# Side-chain replacements in an antibody Fv against GroES

The antibody Fv covered a surface of β-strands and adjoining loops on the bacterial co-chaperonin GroES, where acidic and basic side chains lay among hydrophobic patches and exposed backbone. All structures and binding effects described here were computed, and none was measured.

Target sequence: MAVKLQPLADWVVAEQEEAITKTASGIYLPDKAAEKPKVAKVLATGPGKVGDDNERIPVSVKVGDRIVYKSYSTTELKIDGTEYILVKEEDILATVK

Starting design: VH: EVQLVQSGAEVKKPGSSVKVSCKASGYTSTIARVSWVRQAPGQGLEWMGEIDTPKGTTYYAQKFQGRVTITADESTSTAYMELSSLRSEDTAVYYCAREDLGILEGLYWGQGTLVTVSS VL: NFMLTQPHSVSESPGKTVTISCTRSSGDFRSYNVQWYQQRPGSAPTTVIYQDDERPSGVPDRFSGSIDSSSNSASLTISGLKTEDEADYYCQSYANSTTLRVFGGGTKLTVL

This is the structural model for those sequences.
Amino acid sequence: MAVKLQPLADWVVAEQEEAITKTASGIYLPDKAAEKPKVAKVLATGPGKVGDDNERIPVSVKVGDRIVYKSYSTTELKIDGTEYILVKEEDILATVK
Amino acid sequence: EVQLVQSGAEVKKPGSSVKVSCKASGYTSTIARVSWVRQAPGQGLEWMGEIDTPKGTTYYAQKFQGRVTITADESTSTAYMELSSLRSEDTAVYYCAREDLGILEGLYWGQGTLVTVSS
Amino acid sequence: NFMLTQPHSVSESPGKTVTISCTRSSGDFRSYNVQWYQQRPGSAPTTVIYQDDERPSGVPDRFSGSIDSSSNSASLTISGLKTEDEADYYCQSYANSTTLRVFGGGTKLTVL
């Protein structure tokens, strides 16, 4: 049974996928592992930050997206054998289309 | 192009088990999600569960928890779904559907496998 | 948990435009991806829209997807209807904080 995590503000809960060393085209990615971007599947999004006008600014990614993110900027959490990451919207580099 | 080929139709008695295979061929990435979806005669699509490869993590719909087992063999690019304790209401076409991380155009569907449960 | 509700059937004439709705019972649809599948009789489903509005290679641009936040619904729009578009259409989305995929009940499109 998976634990439900509901992120706050502009945080996103995701499940890390295996690191990618090749794209679908077969291009080899650089070997500098500490700087390699990581890919994750979005499981939940926060409601967004409250902006200057007291309106919520929705998070730009959705549940079901795959995201590329800065791995050094995440919080990792393991609950009942399942690994999750929490990442702020600002540390998400792209969605995988 | 990716093709998914499923094992052939099966006729089963109540109380038995069935194991359906789903082999991927063509260009595939090593990172994929394989879902199993069934469709009873005249009915809609019902999601049963999913396996993430190569990690091997599985997820099951609550309705099937305890009766369904989803596995994968990466050396043959084949996923399996086993459903136990079969009943007549398990008569359906069983589909595998695969989403490759490196080939991102949504799900590719297998041809379906008819499983008939009758005495 | 939540439901995706689709009309049971819709019909329209060749050359016209049809819209098939998919209403989410809870959770803001803007936070969840939607996919659309076409299933012709006796055949496996095929993907016509993924990630709300993206078309796989080979799907004509007369198929489009959208989300309307005011009604909390997604829509599949098919313009320039052809008789070959006659099929069942399913929407699919995600539960919150799980990997559970949920399908709508399906819509039978008849092209008269």

Residues were numbered sequentially along each chain, without an antibody numbering scheme. Binder residues are labelled heavy or light, and unlabelled residues belong to the target. Initially, the heavy chain lay over Glu15, Glu18, Lys41 and Arg66, while the light chain covered Lys62 to Asp65, Leu43 and residues near both termini. Each variant was made from the running best and compared with it.

1. Light N33Y replaced a CDR-L1 asparagine that rested against Lys62 and hydrogen-bonded to Asp65 and, backbone to backbone, to Val63. The variant scored far below the starting design and was set aside. No reliable binding geometry emerged; the ring was probably too bulky for this polar site.

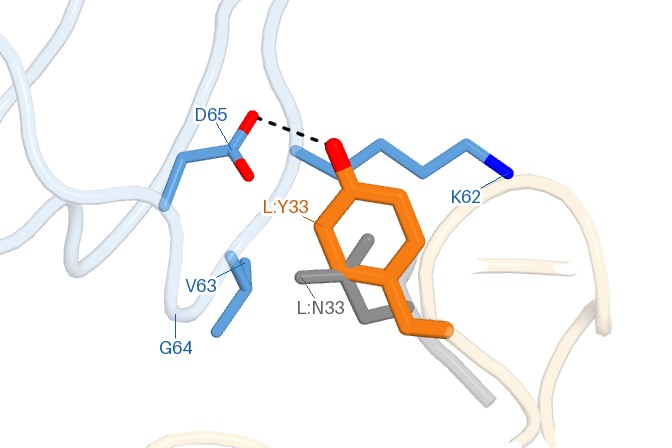
Light N33Y beside target Lys62 to Asp65, with the old side chain gray, the new one orange and target residues blue. These views use one predicted model apiece and draw its polar contacts as dashes; some don't hold up in repeat predictions, and the text doesn't count them.

2. Light N33P put proline in place of the same asparagine, the partner of Val63 and Asp65. It was predicted to bind much more weakly and was dropped. Its placement was uncertain, but proline lacks both a backbone NH and a polar side chain, so it plausibly could not sustain the hydrogen bonds.

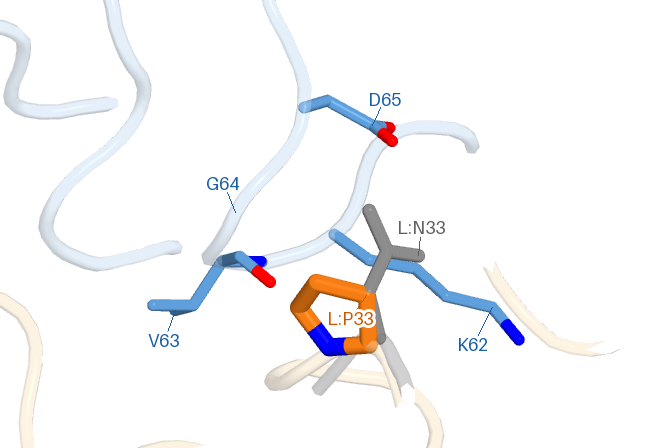
Light N33P, overlaid on the earlier design's pose, with target Lys62 to Asp65.

3. Heavy G102K/light D52N altered a CDR-H3 glycine that grazed Ala24 and a CDR-L2 aspartate salt-bridged to Lys62. The pair underperformed greatly in silico and was discarded. The complex could not be modelled with confidence, and either crowding in CDR-H3 or removal of the negative charge could have been responsible.

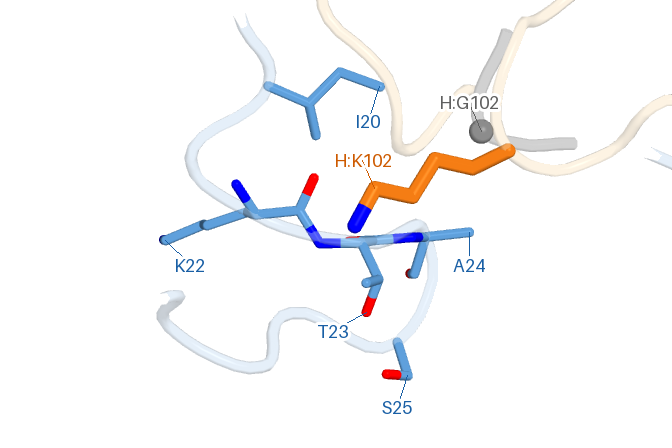
Heavy G102K, superposed on the earlier design's pose, near target Lys22 to Ser25.

4. Light S97N changed a CDR-L3 serine that touched Lys4 and hydrogen-bonded to the backbones of Leu5 and Leu43. It scored about level with the starting design, which remained the running best. The asparagine kept the Lys4 and Leu43 contacts and bonded to the Val3 backbone instead of Leu5, while light Asn96 lost its bond to Gln6. The two polar arrangements appeared roughly equivalent.

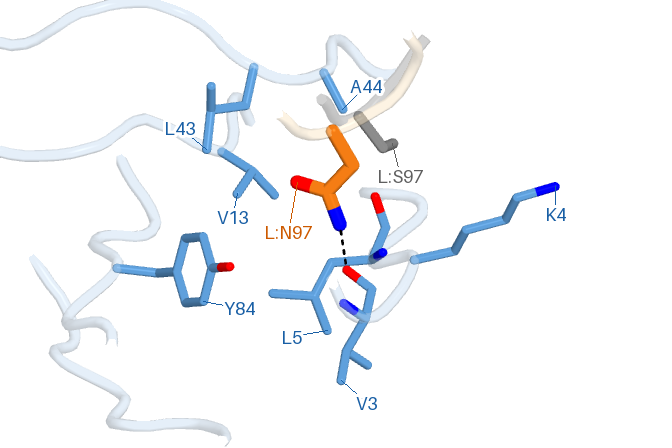
Light S97N among target Val3, Lys4, Leu5 and Leu43.

5. Heavy R33E reversed the charge of a CDR-H1 arginine lying against Lys41 and near Arg66. The replacement was computed to be favorable and became the running best. The glutamate formed salt bridges with both residues, probably turning repulsion into attraction. Heavy Thr57 also gained contact with Glu15, and light Thr98 with Ala2.

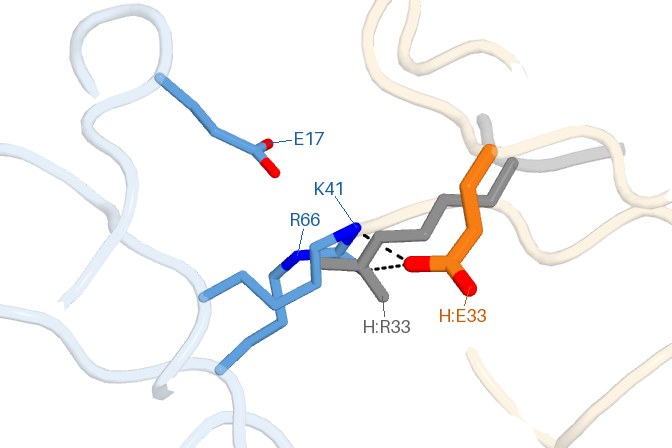
Heavy R33E with target Glu17, Lys41 and Arg66.

6. Heavy P54A/light Y50N replaced a CDR-H2 proline resting on Glu18 and a framework tyrosine with no consistent target contact. This variant scored below the running best and was not retained. Its docking was uncertain, and either replacement might have loosened the binding loops.

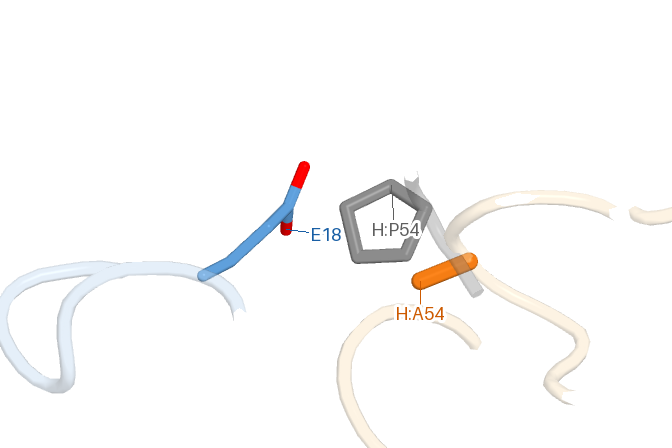
Heavy P54A beside target Glu18.

7. Light Y32L exchanged a CDR-L1 tyrosine that lay against Val63 for leucine. The variant was expected to be a much weaker binder and was rejected. No dependable pose was obtained; leucine may have been a poor substitute for the broad, flat ring.

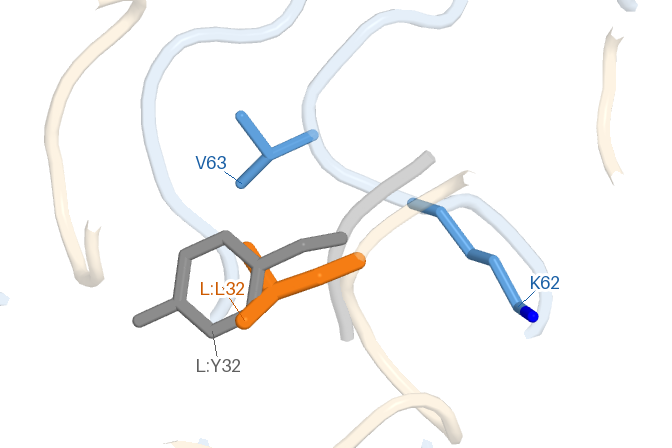
Light Y32L near target Lys62 and Val63.

8. Light S97N recurred, now alongside heavy Glu33, in a design where the serine only brushed Val3, Leu5, Leu43 and Ala44. Predicted binding was essentially unchanged, and the running best stood. The asparagine contacted Lys4 and bonded to the Leu5 and Leu43 backbones, but the heavy Thr57 and light Thr98 contacts disappeared, perhaps cancelling any gain.

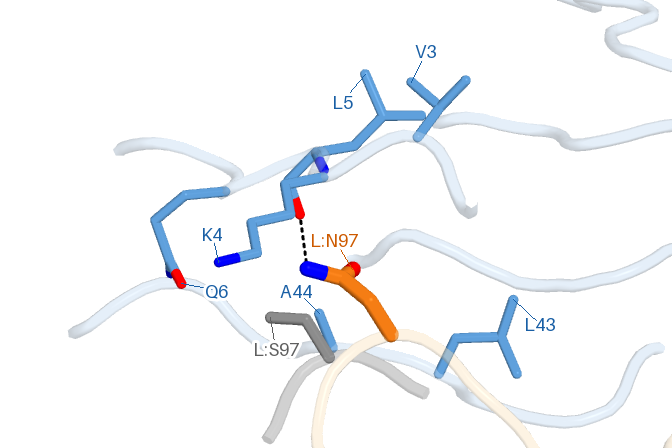
Light S97N with target Val3 to Gln6, Leu43 and Ala44.

9. Light S31T added a methyl group to a CDR-L1 serine whose backbone bonded to that of Val63. It was computed to be unfavorable and was not kept. That bond persisted, light Phe29 gained a hydrogen bond to Lys62, and heavy Glu99 paired with Arg66, while heavy Glu33 sat near the like-charged Glu17. These mixed changes did not clearly explain the result.

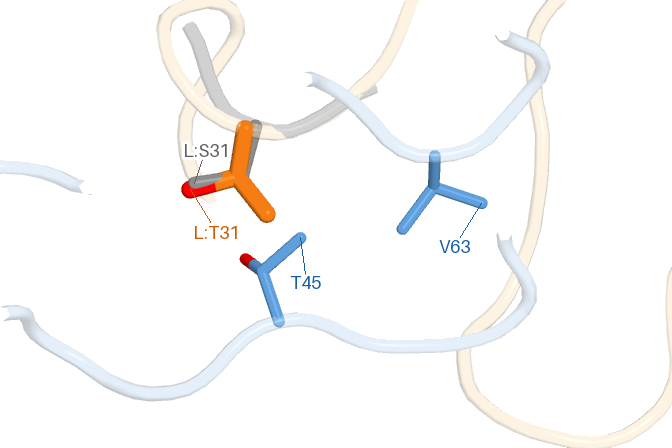
Light S31T with target Thr45 and Val63.

10. Light D52R placed arginine at the CDR-L2 position that formed a salt bridge with Lys62. It scored far below the running best, so the aspartate stayed. Although the new contacts could not be established, repulsion from Lys62 was a likely cause.

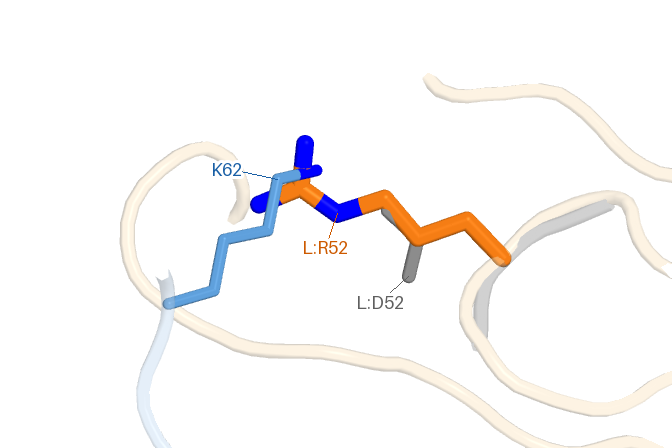
Light D52R, overlaid on the earlier design's pose, beside target Lys62.

11. Heavy G102Q/light Q51E changed the CDR-H3 glycine, now in marginal contact with Lys22 and Val96, and a CDR-L2 glutamine bonded to the Val96 backbone. The pair was predicted to bind much more weakly and was dropped. No trustworthy complex resulted. Glutamate cannot donate a side-chain hydrogen bond as glutamine does, and CDR-H3 may have needed glycine, but these effects were not separated.

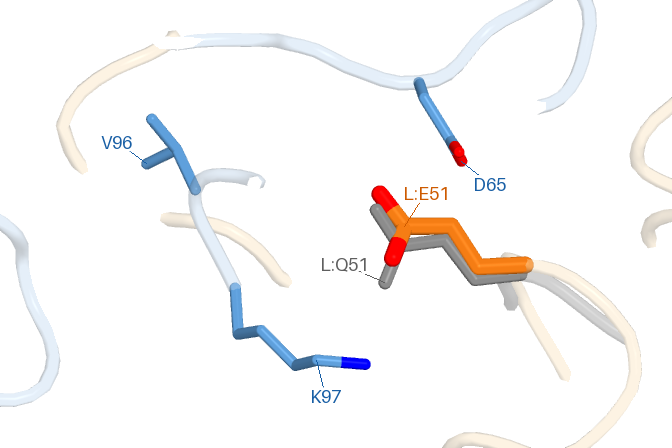
Light Q51E near target Asp65, Val96 and Lys97.

12. Light N33E introduced an acid in place of the asparagine that contacted Lys62, Val63 and Asp65. In silico it underperformed by a wide margin, and the asparagine was retained. The pose was unresolved, although repulsion from Asp65 was plausible. Together with the tyrosine and proline variants, this suggested a need for a compact hydrogen-bond donor.

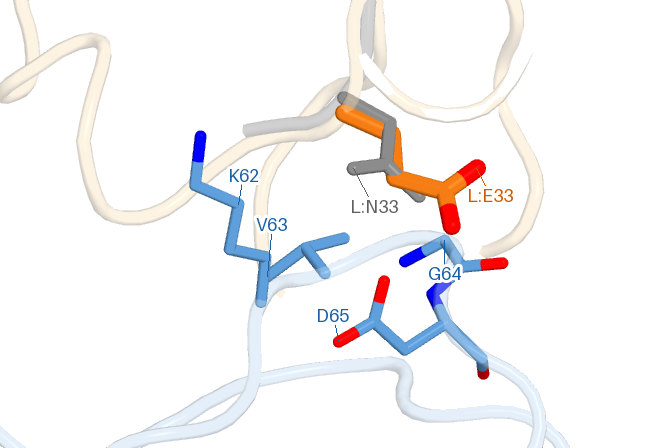
Light N33E beside target Lys62 to Asp65.

13. Heavy D52G/light T99P replaced a CDR-H2 aspartate, salt-bridged to Lys41 but close to Glu15 and Glu17, and a CDR-L3 threonine touching Lys41. The variant outperformed the running best in silico and succeeded it. The glycine made no lasting target contact, and the proline lay against Leu43. Heavy Glu99 paired with Arg66 and light Ser97 bonded to the Leu5 backbone, although heavy Thr57 left Glu15 and light Arg101 approached the like-charged Lys41. Relief of acidic crowding or the new hydrophobic contact could have accounted for the gain.

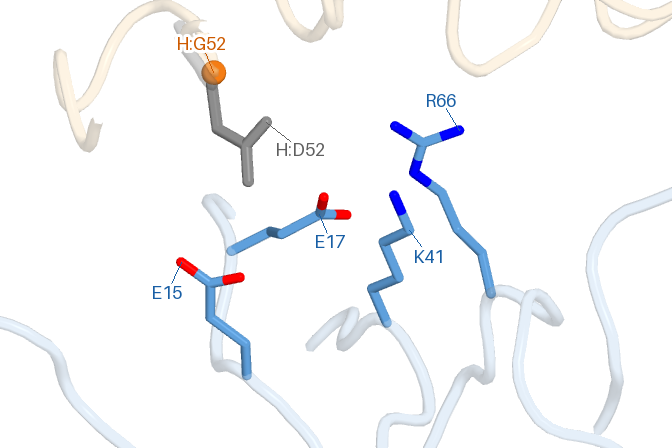
Heavy D52G with target Glu15, Glu17, Lys41 and Arg66.

14. Heavy E33R/light P99G restored arginine where glutamate had bridged Lys41 and Arg66 near Glu17, and removed the proline resting on Leu43. This variant was expected to be a stronger binder, and both replacements were carried forward. The arginine, still close to Lys41, now formed salt bridges with Glu15 and Glu17, while the glycine only skimmed Leu43. Heavy Glu99 added a bridge to Lys41, and heavy Thr57 again touched Glu15. With heavy Asp52 gone and heavy Glu99 serving the basic residues, arginine may have fitted better than it did before variant 5, although its effect was not isolated from that of light P99G.

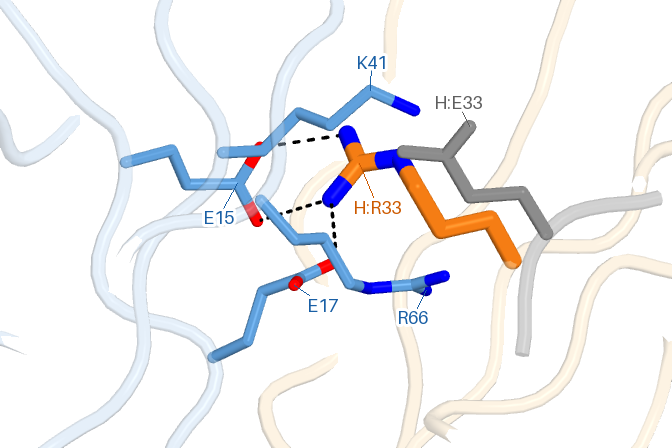
Heavy E33R with target Glu15, Glu17, Lys41 and Arg66.

15. Light S97M lengthened the CDR-L3 residue that touched Lys4 and shared a backbone hydrogen bond with Leu43. It was predicted to bind more tightly and became the running best. Methionine kept both interactions and also packed against Leu5, Val13, Leu43, Ala44 and Tyr84. Its flexible, nonpolar side chain probably filled a hydrophobic pocket that serine and asparagine had left largely empty.

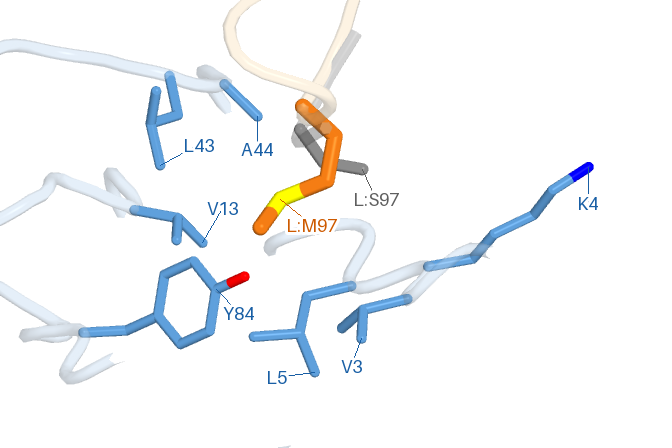
Light S97M among target Lys4, Leu5, Val13, Leu43, Ala44 and Tyr84.

Variant 15 was the best design overall. It scored far above the starting design, had a confidently predicted interface, and differed from the start by heavy D52G and light S97M/T99G.

Final design: VH: EVQLVQSGAEVKKPGSSVKVSCKASGYTSTIARVSWVRQAPGQGLEWMGEIGTPKGTTYYAQKFQGRVTITADESTSTAYMELSSLRSEDTAVYYCAREDLGILEGLYWGQGTLVTVSS VL: NFMLTQPHSVSESPGKTVTISCTRSSGDFRSYNVQWYQQRPGSAPTTVIYQDDERPSGVPDRFSGSIDSSSNSASLTISGLKTEDEADYYCQSYANMTGLRVFGGGTKLTVL

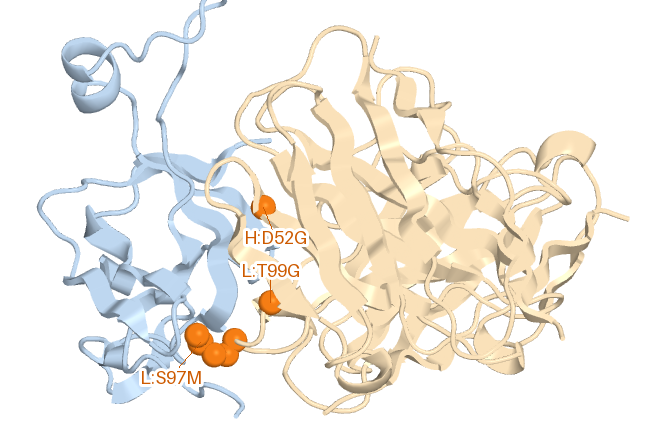
The final complex, with the target pale blue, the binder pale orange and side chains that differ from the start as orange spheres.

Against this surface, the predictions favored a long hydrophobic side chain at light 97, reaching toward Val13 and Tyr84. Along Lys62 to Asp65, they favored serine at light 31, an aromatic ring at light 32, asparagine at light 33 and an acid at light 52. In the final model, light Gln51 and light Glu54 held the target's C-terminus, and heavy Leu101 covered Val39, Arg66 and Val96.

The charged patch was best matched as a whole, with heavy Arg33 facing Glu15 and Glu17, heavy Glu99 facing Lys41 and Arg66, and glycines at heavy 52 and light 99. The preferred charge at heavy 33 appeared to depend on its neighbors. The predictions argued against disturbing light 31 to 33 or setting a positive charge opposite Lys62. Less certainly, because these changes came only in pairs, they also disfavored enlarging heavy Gly102 or replacing heavy Pro54, light Tyr50 or light Gln51.